Scientist: The target is tyrosyl-tRNA synthetase from Gammaproteobacteria, possibly just one domain of it: MEAIALPHGLAIANLLKEAGLVASTSEALRMIKQGAVKCDGEKVEDTHAVPAAGSAIYQVGKRRIAKITLA

The starting binder is a nanobody: QVKLEESGGGLVQAGGSLRLSCAASERILDFYAVAWFRQAPGAEREFVAVIMLRVDLTYYADSVKGRFTISRDNAKVTVYLQMNNLKREDTAVYFCAVQNSLVVDLRPEAYDYWGQGTQVTVSS

Computed backbone of the complex, before any changes:
Amino acid sequence: MEAIALPHGLAIANLLKEAGLVASTSEALRMIKQGAVKCDGEKVEDTHAVPAAGSAIYQVGKRRIAKITLA
Amino acid sequence: QVKLEESGGGLVQAGGSLRLSCAASERILDFYAVAWFRQAPGAEREFVAVIMLRVDLTYYADSVKGRFTISRDNAKVTVYLQMNNLKREDTAVYFCAVQNSLVVDLRPEAYDYWGQGTQVTVSS
């Protein structure tokens, strides 16, 4: 099953940038603070989150969605 | 070359149901996402629903959530949009479109191939 593959251990802002969901980590942080980032339907509120290994669906605003696998 | 063809449109009374189909000539499962958009007279094309084919994930515009269901058949040829409890504001030309990107963008500009559209008219 094809998803965006990234290493685990990335902070959420870097994760979103590397996946292509945002253009910069500054945009990622702004979107999180605005409540516009979701992981598996749950709002991401911690700007310092480091998501665990595994797969999840990330959404930024009403514009972009991707499945990301962290390994 | 990808050819998309919508079908299933028509005239229906408010509260009624329709099922739209999007058939691809050969490669619908080679795309990461199939989406439905609609365009009402005098309006811009707006997002309705998307299915990410390889993970079977769906996402809906707020205006249709709970009433519309996007799905696909197991033969891997057709994507459906089941539209229940139709309202007059659902009247539009409905288009299917495909996107070949792991990051699914909900804007029309991000879609590579489009069908010709099928008219849905909801009357009172």

Where do they meet?

Colleague: Mainly along the target's strand from Arg63 to Lys67, with Lys62, Ile57, Gln59 and the stretch from Glu2 to Ile4 also involved. The binder's CDR3 makes backbone hydrogen bonds with that strand, while CDR2 adds side-chain contacts. Numbering is sequential along each chain, not by an antibody scheme. All the structures and binding effects here are computed from modelled interfaces, not measured.

Scientist: In the binder's CDR2, Met52 rests against the target's Ala66. What does Met52Ser do?

Colleague: It is predicted to stabilize the complex greatly, and this candidate becomes the current lead. Ser52 has no lasting target contact, but the binder's Leu57 now reaches Ala66. The bulky methionine may have been keeping its neighbor from settling against the target.

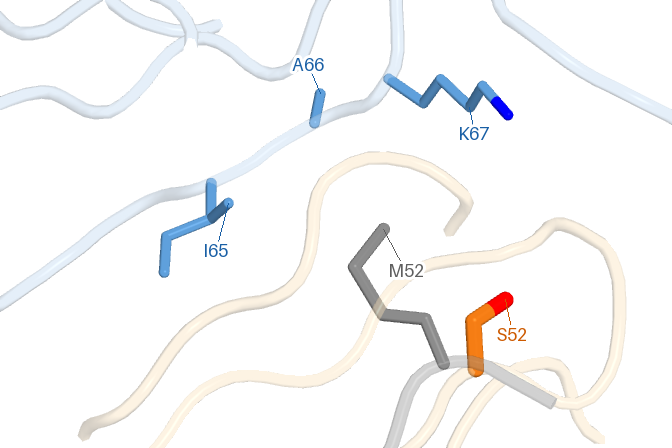
Met52Ser near the target's Ile65, Ala66 and Lys67, with the old side chain gray, the new one orange and target residues blue. In every panel, a dashed line is a polar contact in that particular model; the description keeps to bonds found in a majority of the models.

Scientist: Val104, in CDR3, shares a backbone hydrogen bond with the target's Ile65. How does Val104Ala fare?

Colleague: It is a far poorer predicted binder, with no reliable pose to inspect. Alanine can make the same backbone bond, so the side chain presumably matters too, perhaps because branching at the beta carbon favors an extended backbone.

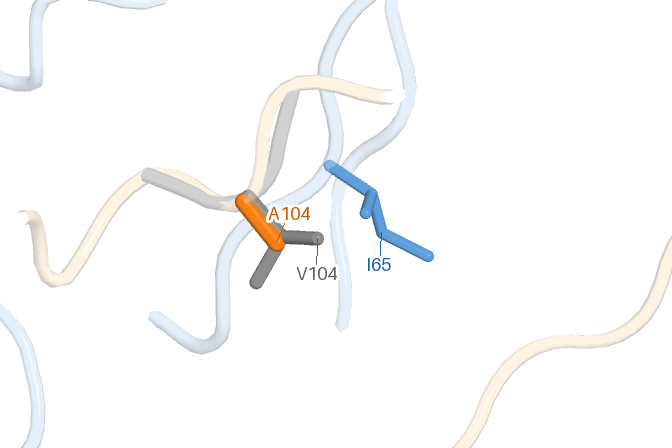
Val104Ala beside the target's Ile65.

Scientist: Leu102, in the same loop, touches the target's Ile4. What about Leu102Ser?

Colleague: That gives a better predicted binder, and the current lead now carries it along with Ser52. Serine still touches Ile4, and the binder's Tyr32 gains a hydrogen bond to the backbone of the target's Glu2. The smaller residue may give CDR1 room to approach.

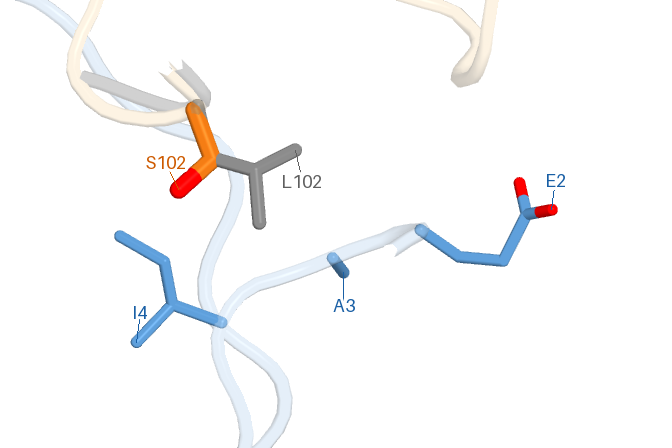
Leu102Ser with the target's Glu2, Ala3 and Ile4.

Scientist: Val55 in CDR2 lies against the target's Glu2, Ala3 and Lys67. What happens with Val55Arg?

Colleague: The mutation is predicted to destabilize the complex severely, and the binder cannot be placed with any certainty. Arginine might seem a partner for Glu2, but Lys67 is close too, and a long charged chain probably fits badly where compact valine sits.

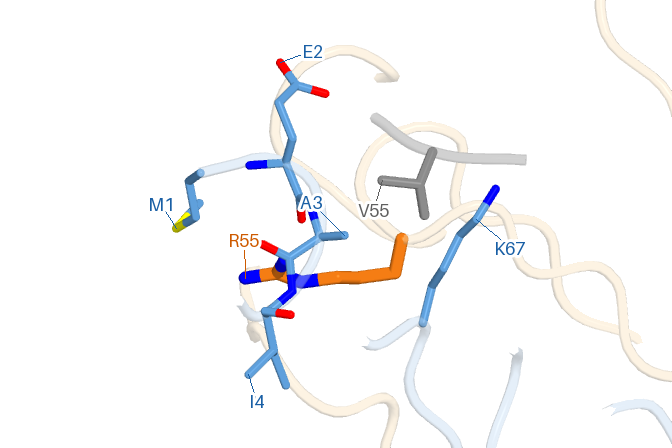
Val55Arg laid onto the earlier design's pose, with the target's Met1, Glu2, Ala3, Ile4 and Lys67.

Scientist: Back at Val104, which now touches the target's Ile65 as well as bonding to its backbone, what does Val104Ile do?

Colleague: It is predicted to stabilize the complex and joins the two serines in the current lead. Both interactions with Ile65 persist, though the binder's Leu106 loses touch with the target's Lys62. Isoleucine keeps the branching that alanine lacks, and its extra carbon may fill the space beside Ile65 more fully.

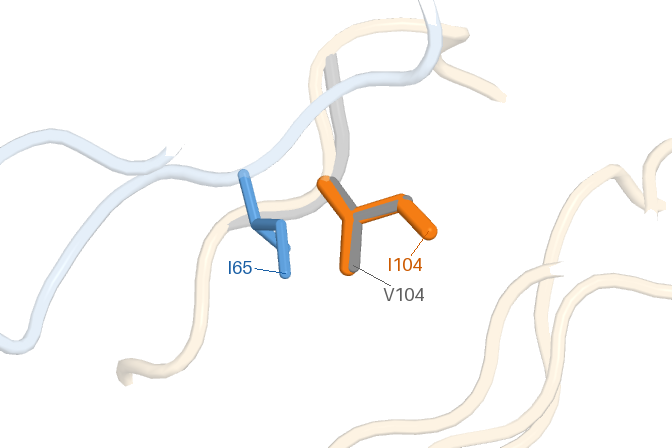
Val104Ile next to the target's Ile65.

Scientist: Ala33 in CDR1 makes no consistent contact with the target. How does Ala33Asn compare?

Colleague: It is a much poorer predicted binder. Asn33 makes no lasting contact either, but the binder's Leu57 loses the target's Ile65 and Ala66, and Ser102 loses the target's Ile4. The larger, polar side chain seems to disturb the neighboring loops.

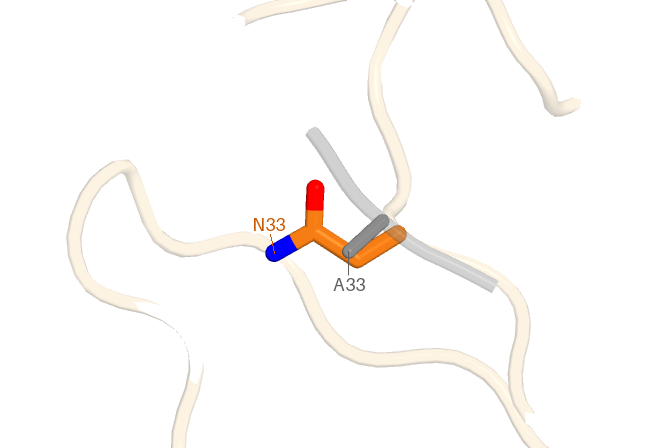
Ala33Asn, with no target residue close enough to be drawn.

Scientist: Phe31, also in CDR1, has no regular partner on the target either. And Phe31Ser?

Colleague: A large destabilization of the complex is predicted. Serine likewise has no steady target contact, so the contacts don't explain it. The ring might support the binder's own loop structure, but that is a guess.

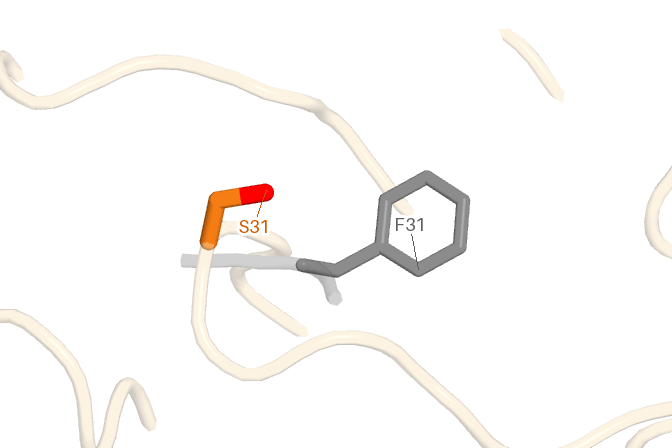
Phe31Ser, with no target residue near enough to show.

Scientist: Take Val55 again, against the target's Glu2, Ala3 and Lys67. What does Val55Glu give?

Colleague: A far poorer predicted binder than the current lead. Glutamate keeps only the Ala3 contact and forms no salt bridge with Lys67. Since both charges fare badly, this spot between an acidic and a basic residue probably suits a compact, uncharged side chain.

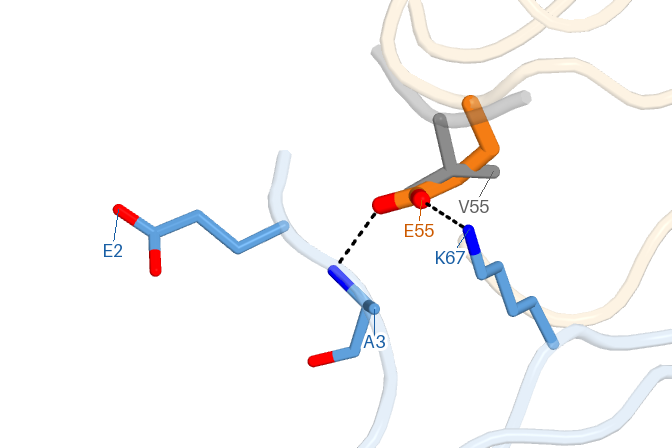
Val55Glu among the target's Glu2, Ala3 and Lys67.

Scientist: The binder's Arg107, in CDR3, leans on the target's Arg63, putting like charges close together. What is the effect of Arg107Leu?

Colleague: It is predicted to destabilize the complex. Leucine still touches Arg63, and the binder's Asp105 comes to rest against that residue too. Removing the apparent repulsion brings no net gain, and the contacts don't show why.

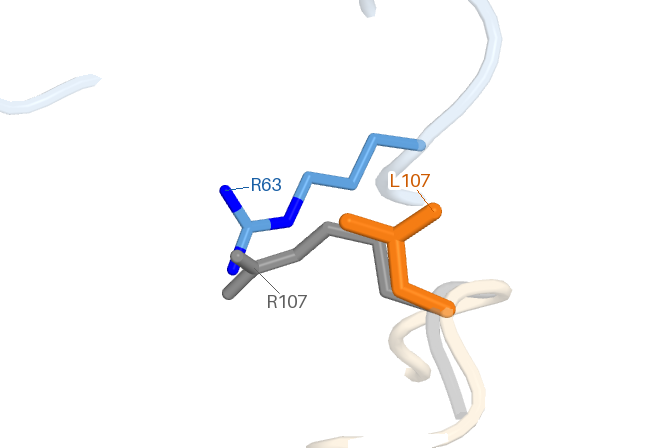
Arg107Leu beside the target's Arg63.

Scientist: The binder's Leu57 covers the target's Ile57, Ile65 and Ala66. How about Leu57Ala?

Colleague: The complex is predicted to be strongly destabilized, and no dependable pose emerges. Those target residues form a hydrophobic patch, and a lone methyl group is probably too short to cover it.

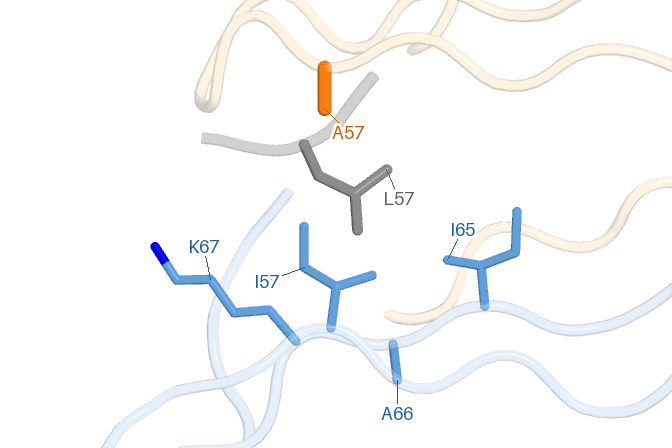
Leu57Ala with the target's Ile57, Ile65, Ala66 and Lys67.

Scientist: Leu106 in CDR3 lies against the target's Arg63 and shares a backbone hydrogen bond with it. What comes of Leu106Gly?

Colleague: This candidate is a much poorer predicted binder. The hydrogen bond survives, but the packing against Arg63 is gone. Glycine also makes the backbone more flexible, which likely raises the cost of holding the loop against the strand.

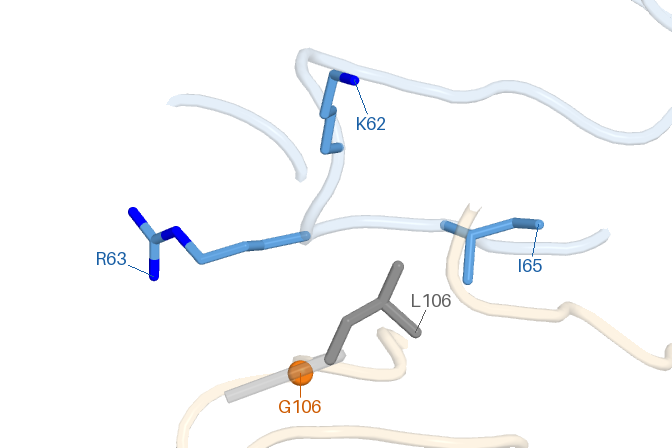
Leu106Gly near the target's Lys62, Arg63 and Ile65.

Scientist: Returning to Arg107 and its like-charged contact with the target's Arg63, what does Arg107Gly do?

Colleague: It makes a poorer predicted binder. Glycine only grazes Arg63, and although the binder's Glu109 gains a salt bridge with that residue, it evidently doesn't compensate. Lost packing may contribute, but it can't be the whole story, since leucine keeps the contact and also falls short.

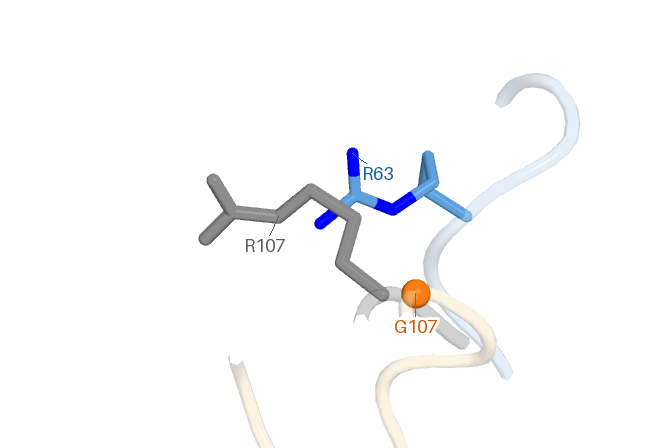
Arg107Gly by the target's Arg63.

Scientist: And Arg107Glu, which reverses the charge lying against the target's Arg63?

Colleague: That too is predicted to destabilize the complex. Glu107 touches Arg63 without forming a salt bridge, and the binder's Asp105 gains packing there. Arginine thus outdoes a hydrophobic, a minimal and an acidic replacement. Perhaps it helps shape the loop, but the contacts leave its advantage unexplained.

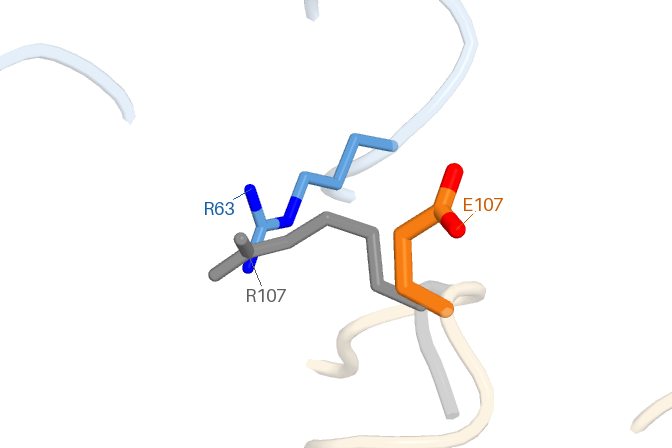
Arg107Glu alongside the target's Arg63.

Scientist: The current lead's Ile104 touches the target's Ile65 and hydrogen-bonds to its backbone. Where does Ile104Glu come out?

Colleague: Far behind as a predicted binder, with its placement on the target uncertain. Glutamate probably puts a charge against a hydrophobic surface, and like alanine it lacks the beta branching shared by valine and isoleucine.

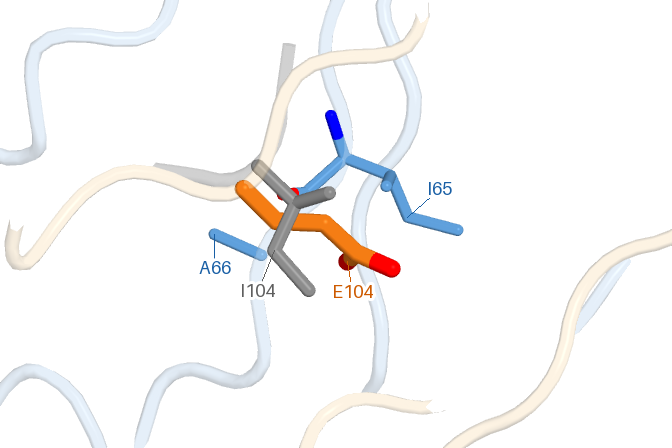
Ile104Glu laid onto the earlier design's pose, with the target's Ile65 and Ala66.

Scientist: The binder's Tyr59, in CDR2, hydrogen-bonds to the target's Gln59 and rests on both Gln59 and Ile65. What about Tyr59Arg?

Colleague: The prediction is that it destabilizes the complex. Arginine keeps a hydrogen bond to Gln59 and the contact with Ile65, but no longer lies against Gln59. The flat ring probably supplies a fit that a flexible chain can't match.

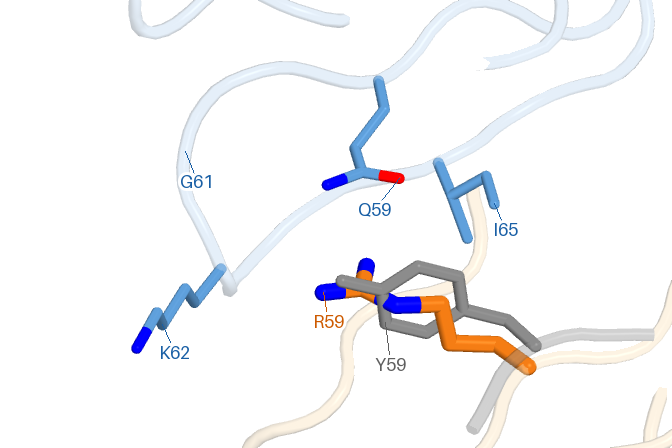
Tyr59Arg with the target's Gln59, Gly61, Lys62 and Ile65.

Scientist: With Leu57 sitting on the target's Ile57, Ile65 and Ala66, how does Leu57Tyr fare?

Colleague: It is a far poorer predicted binder, and the modelling settles on no trustworthy arrangement. Tyrosine may be too long and rigid for the patch. Together with the alanine result, that suggests a need for a medium-sized aliphatic side chain.

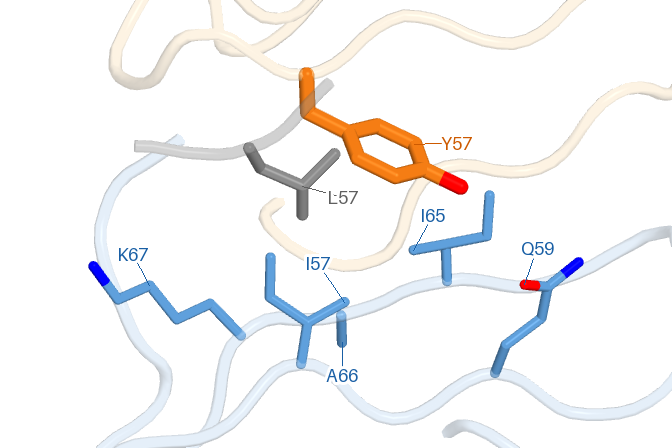
Leu57Tyr among the target's Ile57, Gln59, Ile65, Ala66 and Lys67.

Scientist: Tyr32 in CDR1 hydrogen-bonds to the backbone of the target's Glu2. What happens with Tyr32Leu?

Colleague: It is predicted to destabilize the complex by a wide margin. Leucine has no hydroxyl to make that bond and keeps no steady target contact. CDR3's contacts shift as well: Ser102 loses the target's Ile4, Val103 trades Gly20 for Ala66, and Leu106 picks up Lys62 and Ile65. The tyrosine seems to anchor this edge of the interface.

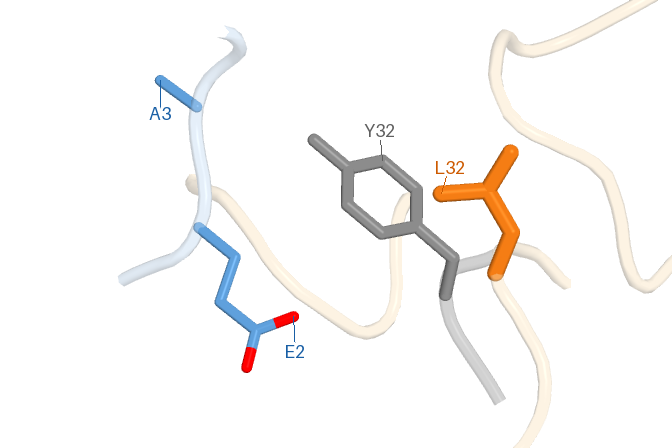
Tyr32Leu near the target's Glu2 and Ala3.

Scientist: Leu106 has its packing and its backbone bond with the target's Arg63. What does Leu106Trp do?

Colleague: The result is a much poorer predicted binder. Tryptophan keeps the bond and spreads across the target's Lys62, Arg63, Arg64 and Ile65, so a broader footprint need not mean a better fit. Its bulk may strain the loop, whereas glycine offers too little side chain.

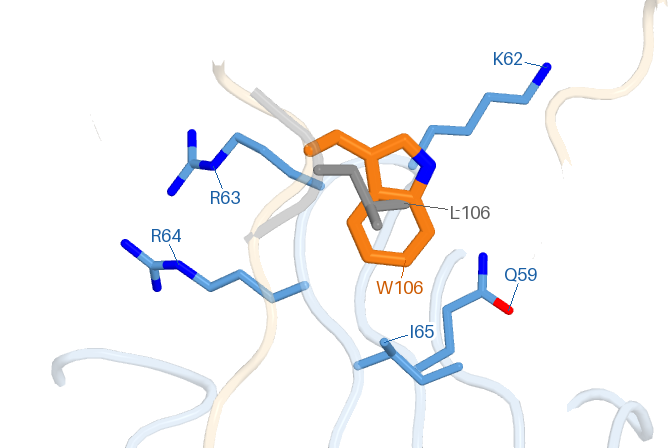
Leu106Trp with the target's Gln59, Lys62, Arg63, Arg64 and Ile65.

Scientist: Which design comes out best overall?

Colleague: The one carrying Met52Ser, Leu102Ser and Val104Ile. It is a far better predicted binder than the start, and its interface is modelled with confidence. Its sequence is: QVKLEESGGGLVQAGGSLRLSCAASERILDFYAVAWFRQAPGAEREFVAVISLRVDLTYYADSVKGRFTISRDNAKVTVYLQMNNLKREDTAVYFCAVQNSSVIDLRPEAYDYWGQGTQVTVSS

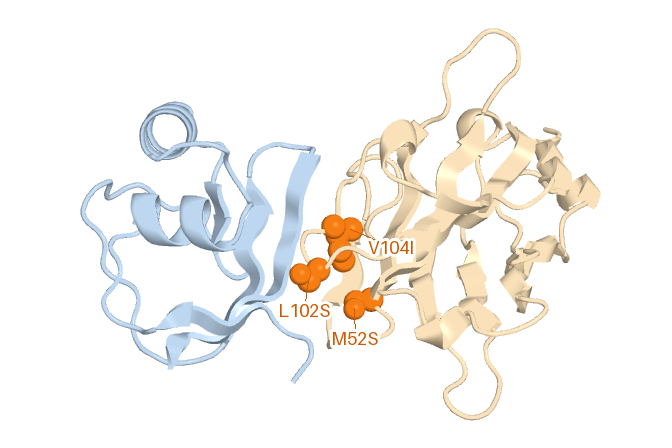
The whole final complex, with the target pale blue, the binder pale orange and the side chains that differ from the start as orange spheres.

Scientist: So what does this target want from a binder?

Colleague: The predictions favor a CDR3 that pairs with the target's strand, through backbone bonds from binder position 104 to Ile65 and from 106 to Arg63. Position 104 does best with a beta-branched hydrophobic residue, isoleucine ahead of valine, and 106 with the moderate bulk of leucine. Around them, the binder's Val103 touches the target's Gly20 and Arg64, and Asp105 forms a salt bridge with Arg63, though neither is varied here. Arginine is preferred at 107 despite the neighboring positive charge.

In CDR2, they favor compact valine at 55, leucine at 57 over the hydrophobic patch, and tyrosine at 59 for both packing and hydrogen bonding with the target's Gln59. In CDR1, tyrosine at 32 holds the backbone of the target's Glu2. Small serines do better than the original residues at binder positions 52 and 102, apparently by letting other side chains reach the target.

They disfavor charge at 55, an acidic or tiny residue at 104, and either much smaller or bulky aromatic replacements at 57 and 106. They also favor keeping the binder's Phe31 and Ala33, which matter to predicted binding even without a steady contact on the target.